The target was a peptidylprolyl isomerase from Devosia.

Target sequence: MYIVTIPVILETELGTFTIAVDDKNAPISAANFLAYVDGGYLNDATAYRIVTDSNEPEKPIKIEVVQWGYRASDERPAPFAPIAHETNDVTGIKHKNMTVSMARFAPGSAASEFFICIGDQPELDFGGKRNPDGQGFAAFGQVVEGEDTVRRIFGKAAAESDHPEVPVTFSRVVRG

Starting minibinder sequence: MDEELRELFEALYRLVEEVDPSLIADVRALIALYEELSGNLDEYERVVAELFMKIDRNPKATKKQYRERDDLWDDFSAYFAREKAK

Structure prediction before any mutation:
Amino acid sequence: MYIVTIPVILETELGTFTIAVDDKNAPISAANFLAYVDGGYLNDATAYRIVTDSNEPEKPIKIEVVQWGYRASDERPAPFAPIAHETNDVTGIKHKNMTVSMARFAPGSAASEFFICIGDQPELDFGGKRNPDGQGFAAFGQVVEGEDTVRRIFGKAAAESDHPEVPVTFSRVVRG
Amino acid sequence: MDEELRELFEALYRLVEEVDPSLIADVRALIALYEELSGNLDEYERVVAELFMKIDRNPKATKKQYRERDDLWDDFSAYFAREKAK
Repeated sequence: MYIVTIPVILETELGTFTIAVDDKNAPISAANFLAYVDGGYLNDATAYRIVTDSNEPEKPIKIEVVQWGYRASDERPAPFAPIAHETNDVTGIKHKNMTVSMARFAPGSAASEFFICIGDQPELDFGGKRNPDGQGFAAFGQVVEGEDTVRRIFGKAAAESDHPEVPVTFSRVVRG
Repeated sequence: MDEELRELFEALYRLVEEVDPSLIADVRALIALYEELSGNLDEYERVVAELFMKIDRNPKATKKQYRERDDLWDDFSAYFAREKAK
């Protein structure tokens, strides 16, 4: 399998890792992510949400992810509109260990927030049960270097909350 | 608007009142917008999701309020999934 990807390097206080962005198979989601990277919007972003199989006790379907991104506000509005939902039954990019994907509420609400799968997360695929809408999440990339760094970030999860008190900072996010 | 959706908006109103009362006008606007967008539930769901994103991004939300928001979104999402399947 020959896939041309675009490397993005993420420097964090716990080390560096690299995402291979699949702009061929997931062109909408990849272009959106790269726009945030190229504009510098992800510099100093935080891993504000880390979900473990134990820190969301009310959720019947468990996932394990590190979530980060640009958190818009009235003072700091979103630079780009939300994007169309690219279902992974069309793109072919499954939620496996170290897969990178778009966070969202409704299909079509994904914008500036992203997550990395810790281990295989099949309930996040199209038809999976994590969301009642059954539309899954729009995977667009893969961590290809620094998996140990991502796992150290995951290790900062709070025991009883998916929002850690002191989030890890991603000081610099740029194309490789 | 049917009774199930009305109850969901009542719950959303209570959550917003607790988390960020400045968003109450947004809740009322969503309720008023229903008649215009009830024929396009995908668009209506997306506009409702925009309010949830504002709640999610509130820096003063407590851990309990984040959980309450998540549970309520699941209820809205399930409602819309059922209505779109009709």

All structures and effects on binding were computed, and none was tested by experiment.

## Mutant 1

According to the prediction, the binder mutant Met53Ile/Tyr66His/Ser77Ala bound far better than the starting design. Each position kept its target partner: Phe105 for Ile53 in helix 3, and His163 and Pro132 for His66 and Ala77 in helix 4. Elsewhere, binder Asp70 gained a salt bridge to target Lys59. Isoleucine and alanine may have suited their nonpolar neighbors, but no mutation could be credited alone. All three were carried forward.

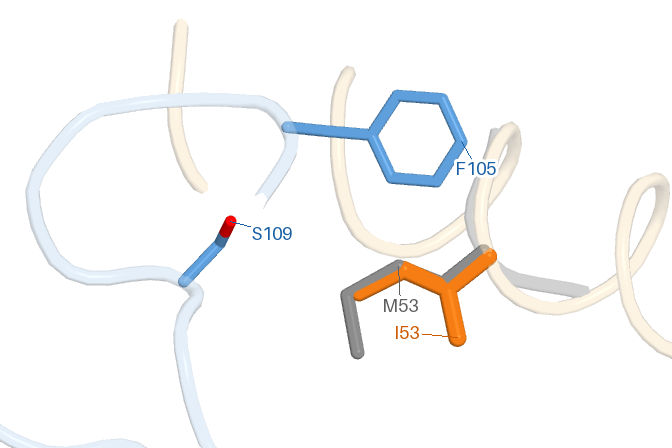
Met53Ile near target Phe105 and Ser109, with the old side chain gray, the new one orange and target residues blue. Throughout, dashed lines are the polar contacts of just the one model drawn; the text counts only contacts that most of the models share.

## Mutant 2

Here Asp70Glu/Trp73Met sharply lowered predicted binding relative to the best design so far. In helix 4, Asp70 had paired with target Lys59, while Trp73 had lain against target Phe105 and Ala106. The mutant could not be placed reliably, so loss of the broad indole surface was only a plausible cause.

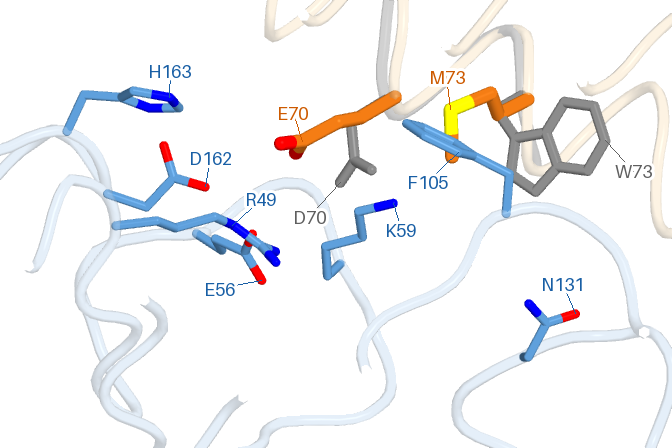
Asp70Glu/Trp73Met with target residues including Glu56, Lys59 and Phe105.

## Mutant 3

With Arg46His/Arg57Ala/Ala78Ile, modeled binding was greatly diminished. In helix 3, Ala57 gave up a salt bridge to target Glu113 and a hydrogen bond to target Ser112, and His46 only grazed target Gly108. Ile78 still met target Pro132. Shortening the two arginines probably left the helix less firmly anchored.

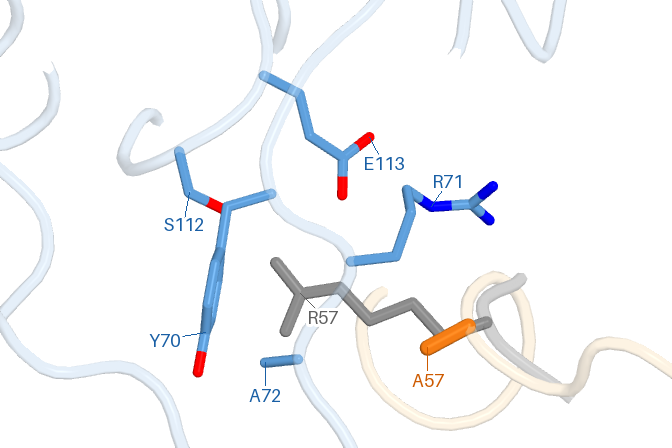
Arg57Ala beside target Arg71, Ala72, Ser112 and Glu113.

## Mutant 4

The Arg57Lys/Lys63Ser mutant was predicted to bind worse than the best design so far. Lys57 retained the bonds to target Ser112 and Glu113 but no longer rested against target Arg71. Ser63, in helix 4, hydrogen-bonded to target Ser161 but lost the salt bridge to target Glu165. Either loss could have mattered.

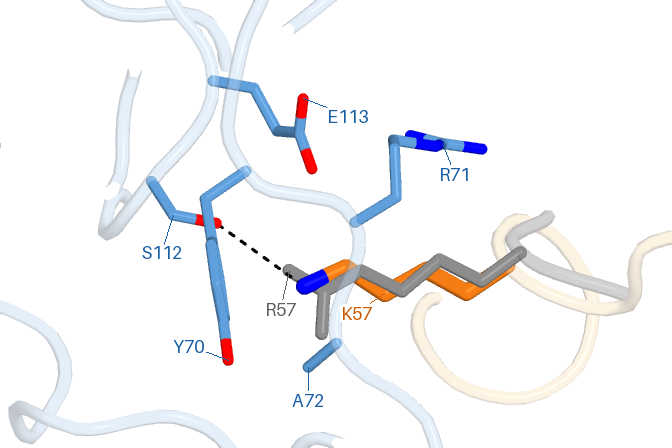
Arg57Lys beside target Arg71, Ala72, Ser112 and Glu113.

## Mutant 5

Asp56Glu/Asp70Gly lowered computed binding steeply. Glu56, in helix 3, kept the bonds to target Arg71 and added a hydrogen bond to target His163. Gly70 held target Lys59 through a backbone hydrogen bond instead of a salt bridge. Glycine's flexibility may also have weakened helix 4.

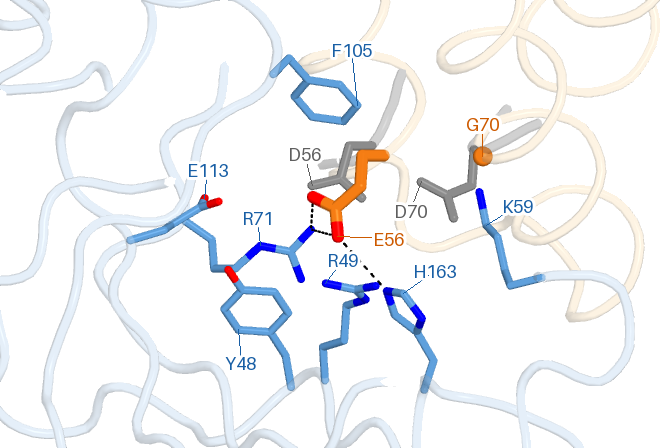
Asp56Glu/Asp70Gly with target Lys59, Arg71, Phe105 and His163.

## Mutant 6

In mutant Arg69Leu/Asp74Asn/Ala81Gly, predicted binding was diminished. Of these helix 4 positions, 69 and 81 had made only glancing contact. Neutral Asn74 stayed against target Pro132 but could not form aspartate's salt bridge to target Lys59, making the missing charge the likeliest explanation.

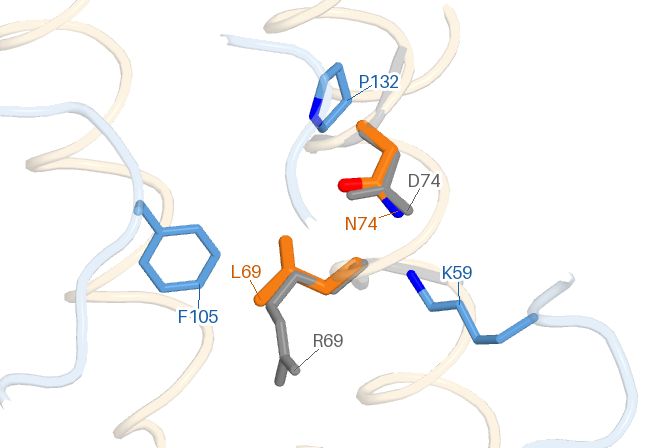
Asp74Asn and Arg69Leu with target Lys59, Phe105 and Pro132.

## Mutant 7

By the prediction, Arg46Ile/Asp56Glu/Arg67Leu bound worse than the best design so far. Glu56 reproduced aspartate's contacts, but Ile46 scarcely reached target Gly108. Leu67, in helix 4, lost the contact with target Glu58 and a hydrogen bond to the backbone of target Glu160. A hydrocarbon side chain seemed a poor match for these acidic loops.

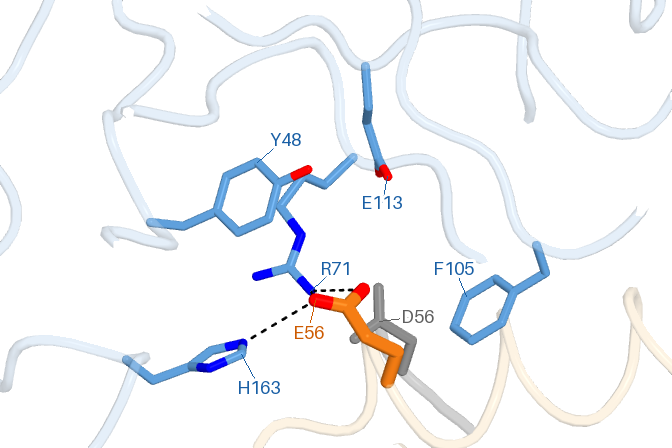
Asp56Glu among target Arg71, Phe105, Glu113 and His163.

## Mutant 8

Here Ala49Gln/Asp56Ser/Ala81Leu greatly reduced expected binding. No dependable complex emerged to explain why. Serine could not replace the salt bridge from Asp56 to target Arg71, and glutamine may have crowded the spot where Ala49, in helix 3, had met target Ala106.

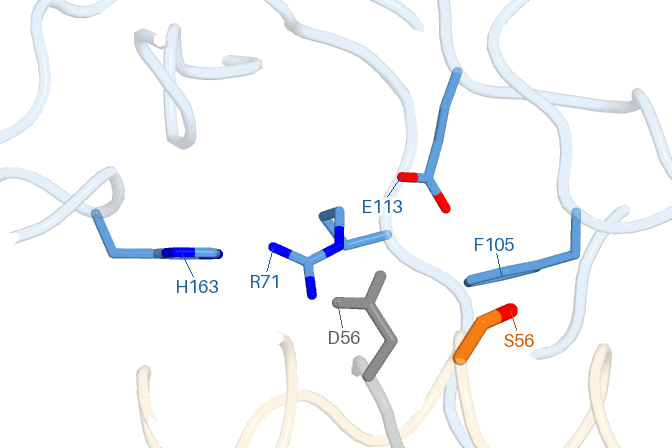
Asp56Ser with target Arg71, Phe105, Glu113 and His163.

## Mutant 9

With Ala49Ile/Asp56Glu/Asp71Arg, modeled binding was much diminished. Ile49 reached target Phe105 as well as Ala106, while Glu56 lost its contact with that phenylalanine and its backbone hydrogen bond to target Arg71. Binder Arg71 found no steady partner. Binder Arg46 and Arg57 also lost contacts, suggesting that bulk at position 49 disturbed the seating of helix 3.

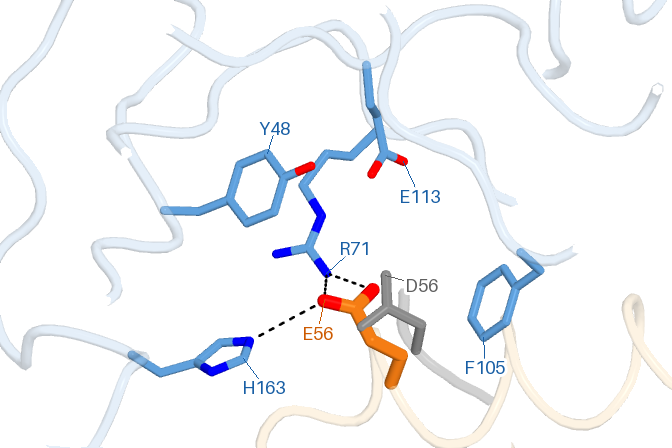
Asp56Glu near target Tyr48, Arg71, Phe105 and His163.

## Mutant 10

According to the prediction, Arg57His/Asp71Leu bound better than the best design so far. His57 replaced the salt bridge to target Glu113 with a hydrogen bond, added another to the backbone of target Ala72, and removed a positive charge beside target Arg71. In helix 4, Leu71 lay against target Glu58 and Lys59, where aspartate had faced the glutamate's like charge. Relief of repulsion at either site may have helped, and both mutations were carried forward.

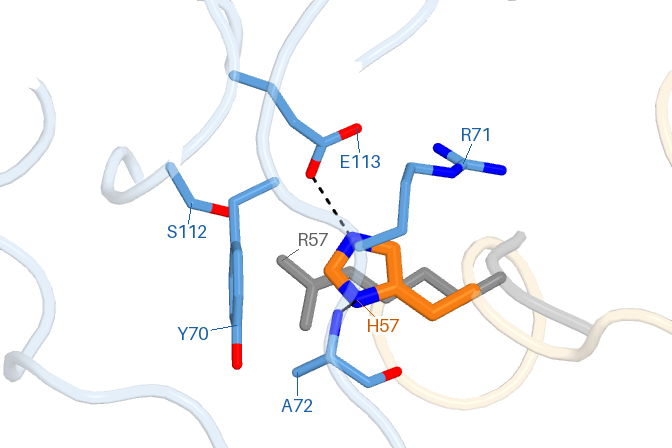
Arg57His beside target Arg71, Ala72, Ser112 and Glu113.

## Mutant 11

Ala11Arg/Arg69Met kept predicted binding about steady. Position 11, in helix 1, had no lasting target contact with either side chain. Met69 leaned on target Phe105, as Arg69 did in the best design so far, so this contact apparently needed no charge. Neither mutation was retained.

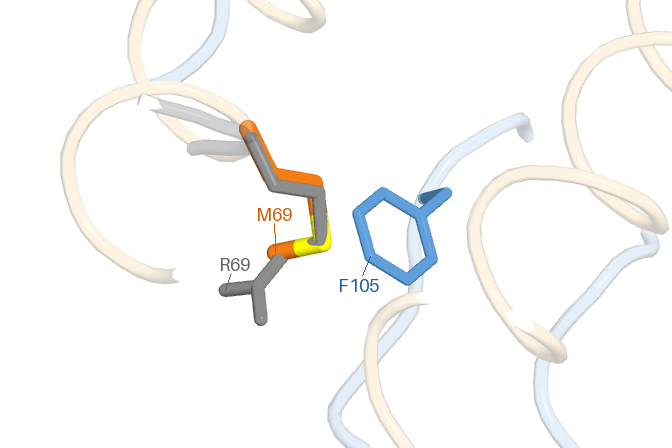
Arg69Met next to target Phe105.

## Mutant 12

In mutant Arg46Asp/Ile53Tyr, computed binding was severely diminished. The binder shifted, the two positions lost hold of target Gly108 and Phe105, respectively, and binder Asp70 parted from target Lys59. Tyrosine may have been too large for the isoleucine's place, or aspartate too short to stand in for arginine.

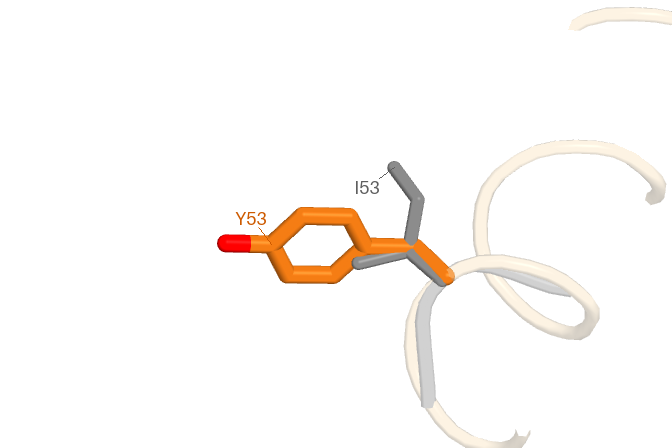
Ile53Tyr, with the old binder laid onto the new pose and no target residue near enough to draw.

## Mutant 13

The Asp56Asn/Trp73Tyr mutant was expected to bind worse than the best design so far. Asn56 hydrogen-bonded to target Arg71 and Glu113 but forfeited the salt bridge. Tyr73 stayed on target Phe105 and exchanged packing against target Ala106 for a hydrogen bond to its backbone. The new bonds apparently did not repay the lost charge pairing and aromatic surface.

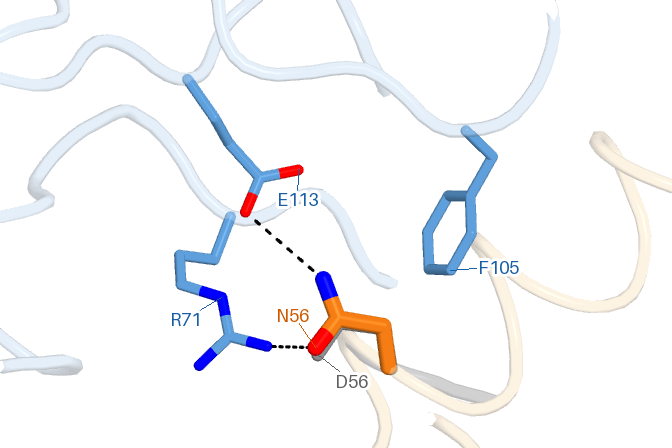
Asp56Asn with target Arg71, Phe105 and Glu113.

## Mutant 14

Here His57Arg/Ala77Ser, which restored two starting residues, left modeled binding about the same. Arg57 regained its bonds to target Ser112 and Glu113, and Ser77 touched target Pro132 as alanine had. Unless the reversions offset each other, the earlier gains probably owed more to Leu71 and to Ile53 or His66. His57 and Ala77 stayed in the design.

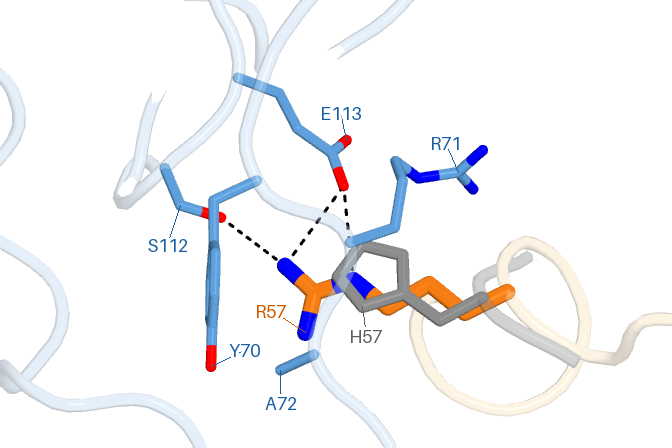
His57Arg beside target Arg71, Ala72, Ser112 and Glu113.

## Mutant 15

With Arg46Ala/Phe52Tyr, predicted binding was greatly weakened. Ala46 no longer reached target Gly108, and binder Lys63 and Arg67 each lost a contact farther away. Tyr52, in helix 3, remained against target Phe105, although its hydroxyl may have been costly to bury there.

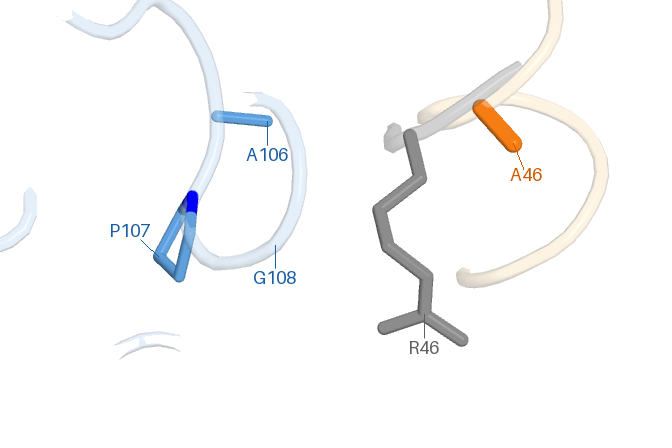
Arg46Ala near target Ala106, Pro107 and Gly108.

## Mutant 16

The prediction had Phe52Asp/Asp56Asn binding far worse than the best design so far. Its position on the target was uncertain. Both original residues had touched target Phe105, and replacing an aromatic partner with a carboxylate, while removing the charge that paired with target Arg71, plausibly undermined this patch.

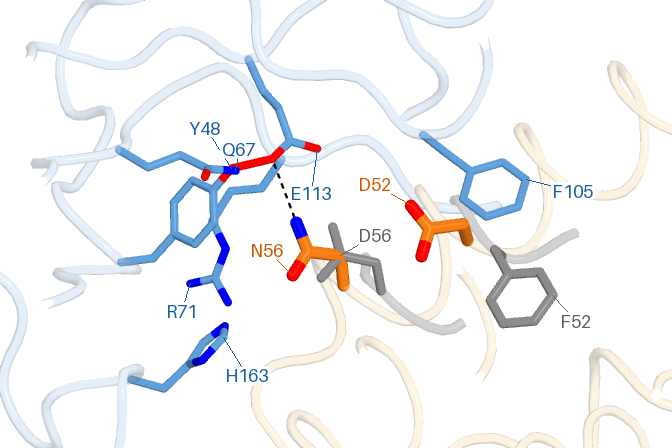
Phe52Asp/Asp56Asn with target residues including Arg71, Phe105 and Glu113.

## Mutant 17

Asp56Asn/Arg67Leu/Asp74Ser sharply lowered expected binding. The original side chains had formed salt bridges with target Arg71, Glu58 and Lys59, respectively. No trustworthy arrangement was found for the mutant, perhaps because those charge pairs had helped orient both helices.

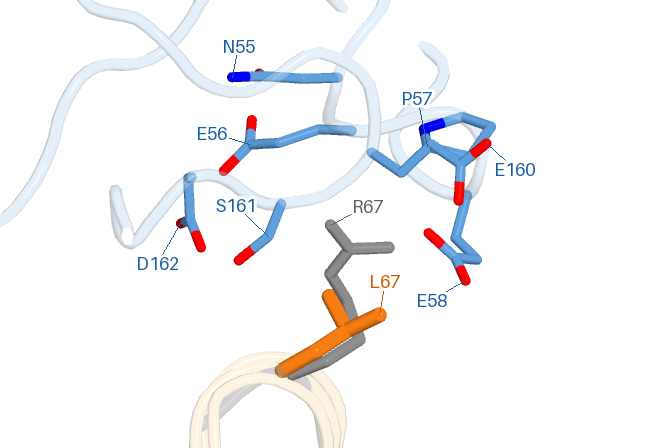
Arg67Leu, with the mutant laid onto the earlier design's pose, near target Asn55, Glu58 and Glu160.

## What the predictions favored

The best design overall was mutant 10, which carried Met53Ile/Arg57His/Tyr66His/Asp71Leu/Ser77Ala and was predicted to bind far better than the starting design, with a confidently modeled interface.

Final sequence: MDEELRELFEALYRLVEEVDPSLIADVRALIALYEELSGNLDEYERVVAELFIKIDHNPKATKKQHRERDLLWDDFAAYFAREKAK

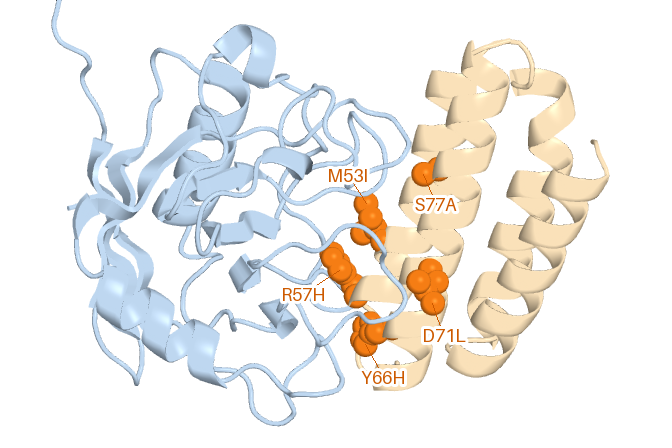
The whole final complex, with the target pale blue, the binder pale orange and side chains that differ from the start as orange spheres.

Because mutations always came in groups, preferences at single positions remained inferences. The predictions favored a nonpolar cluster around target Phe105 and Ala106, built from the binder's small Ala49, aromatic Phe52 and Trp73, and branched Ile53. Binder His66 against target His163 and Leu71 against target Glu58 and Lys59 extended the packing.

Around this cluster they favored complementary charges: binder Asp56 for target Arg71, Asp70 and Asp74 for target Lys59, Lys63 for target Glu165, and Arg67 for target Glu58. Either histidine or arginine served at binder position 57, facing target Glu113, and every mutant that replaced Arg46, beside target Gly108, fared worse. Binder position 69 tolerated methionine, and 77 serine.

The binder changes to avoid, by these predictions, were added bulk at 49, tyrosine at 53, smaller or more polar residues at 52 and 73, and neutralizing the charged partners above. Even glutamate or asparagine in place of Asp56 appeared only in mutants with weaker predicted binding.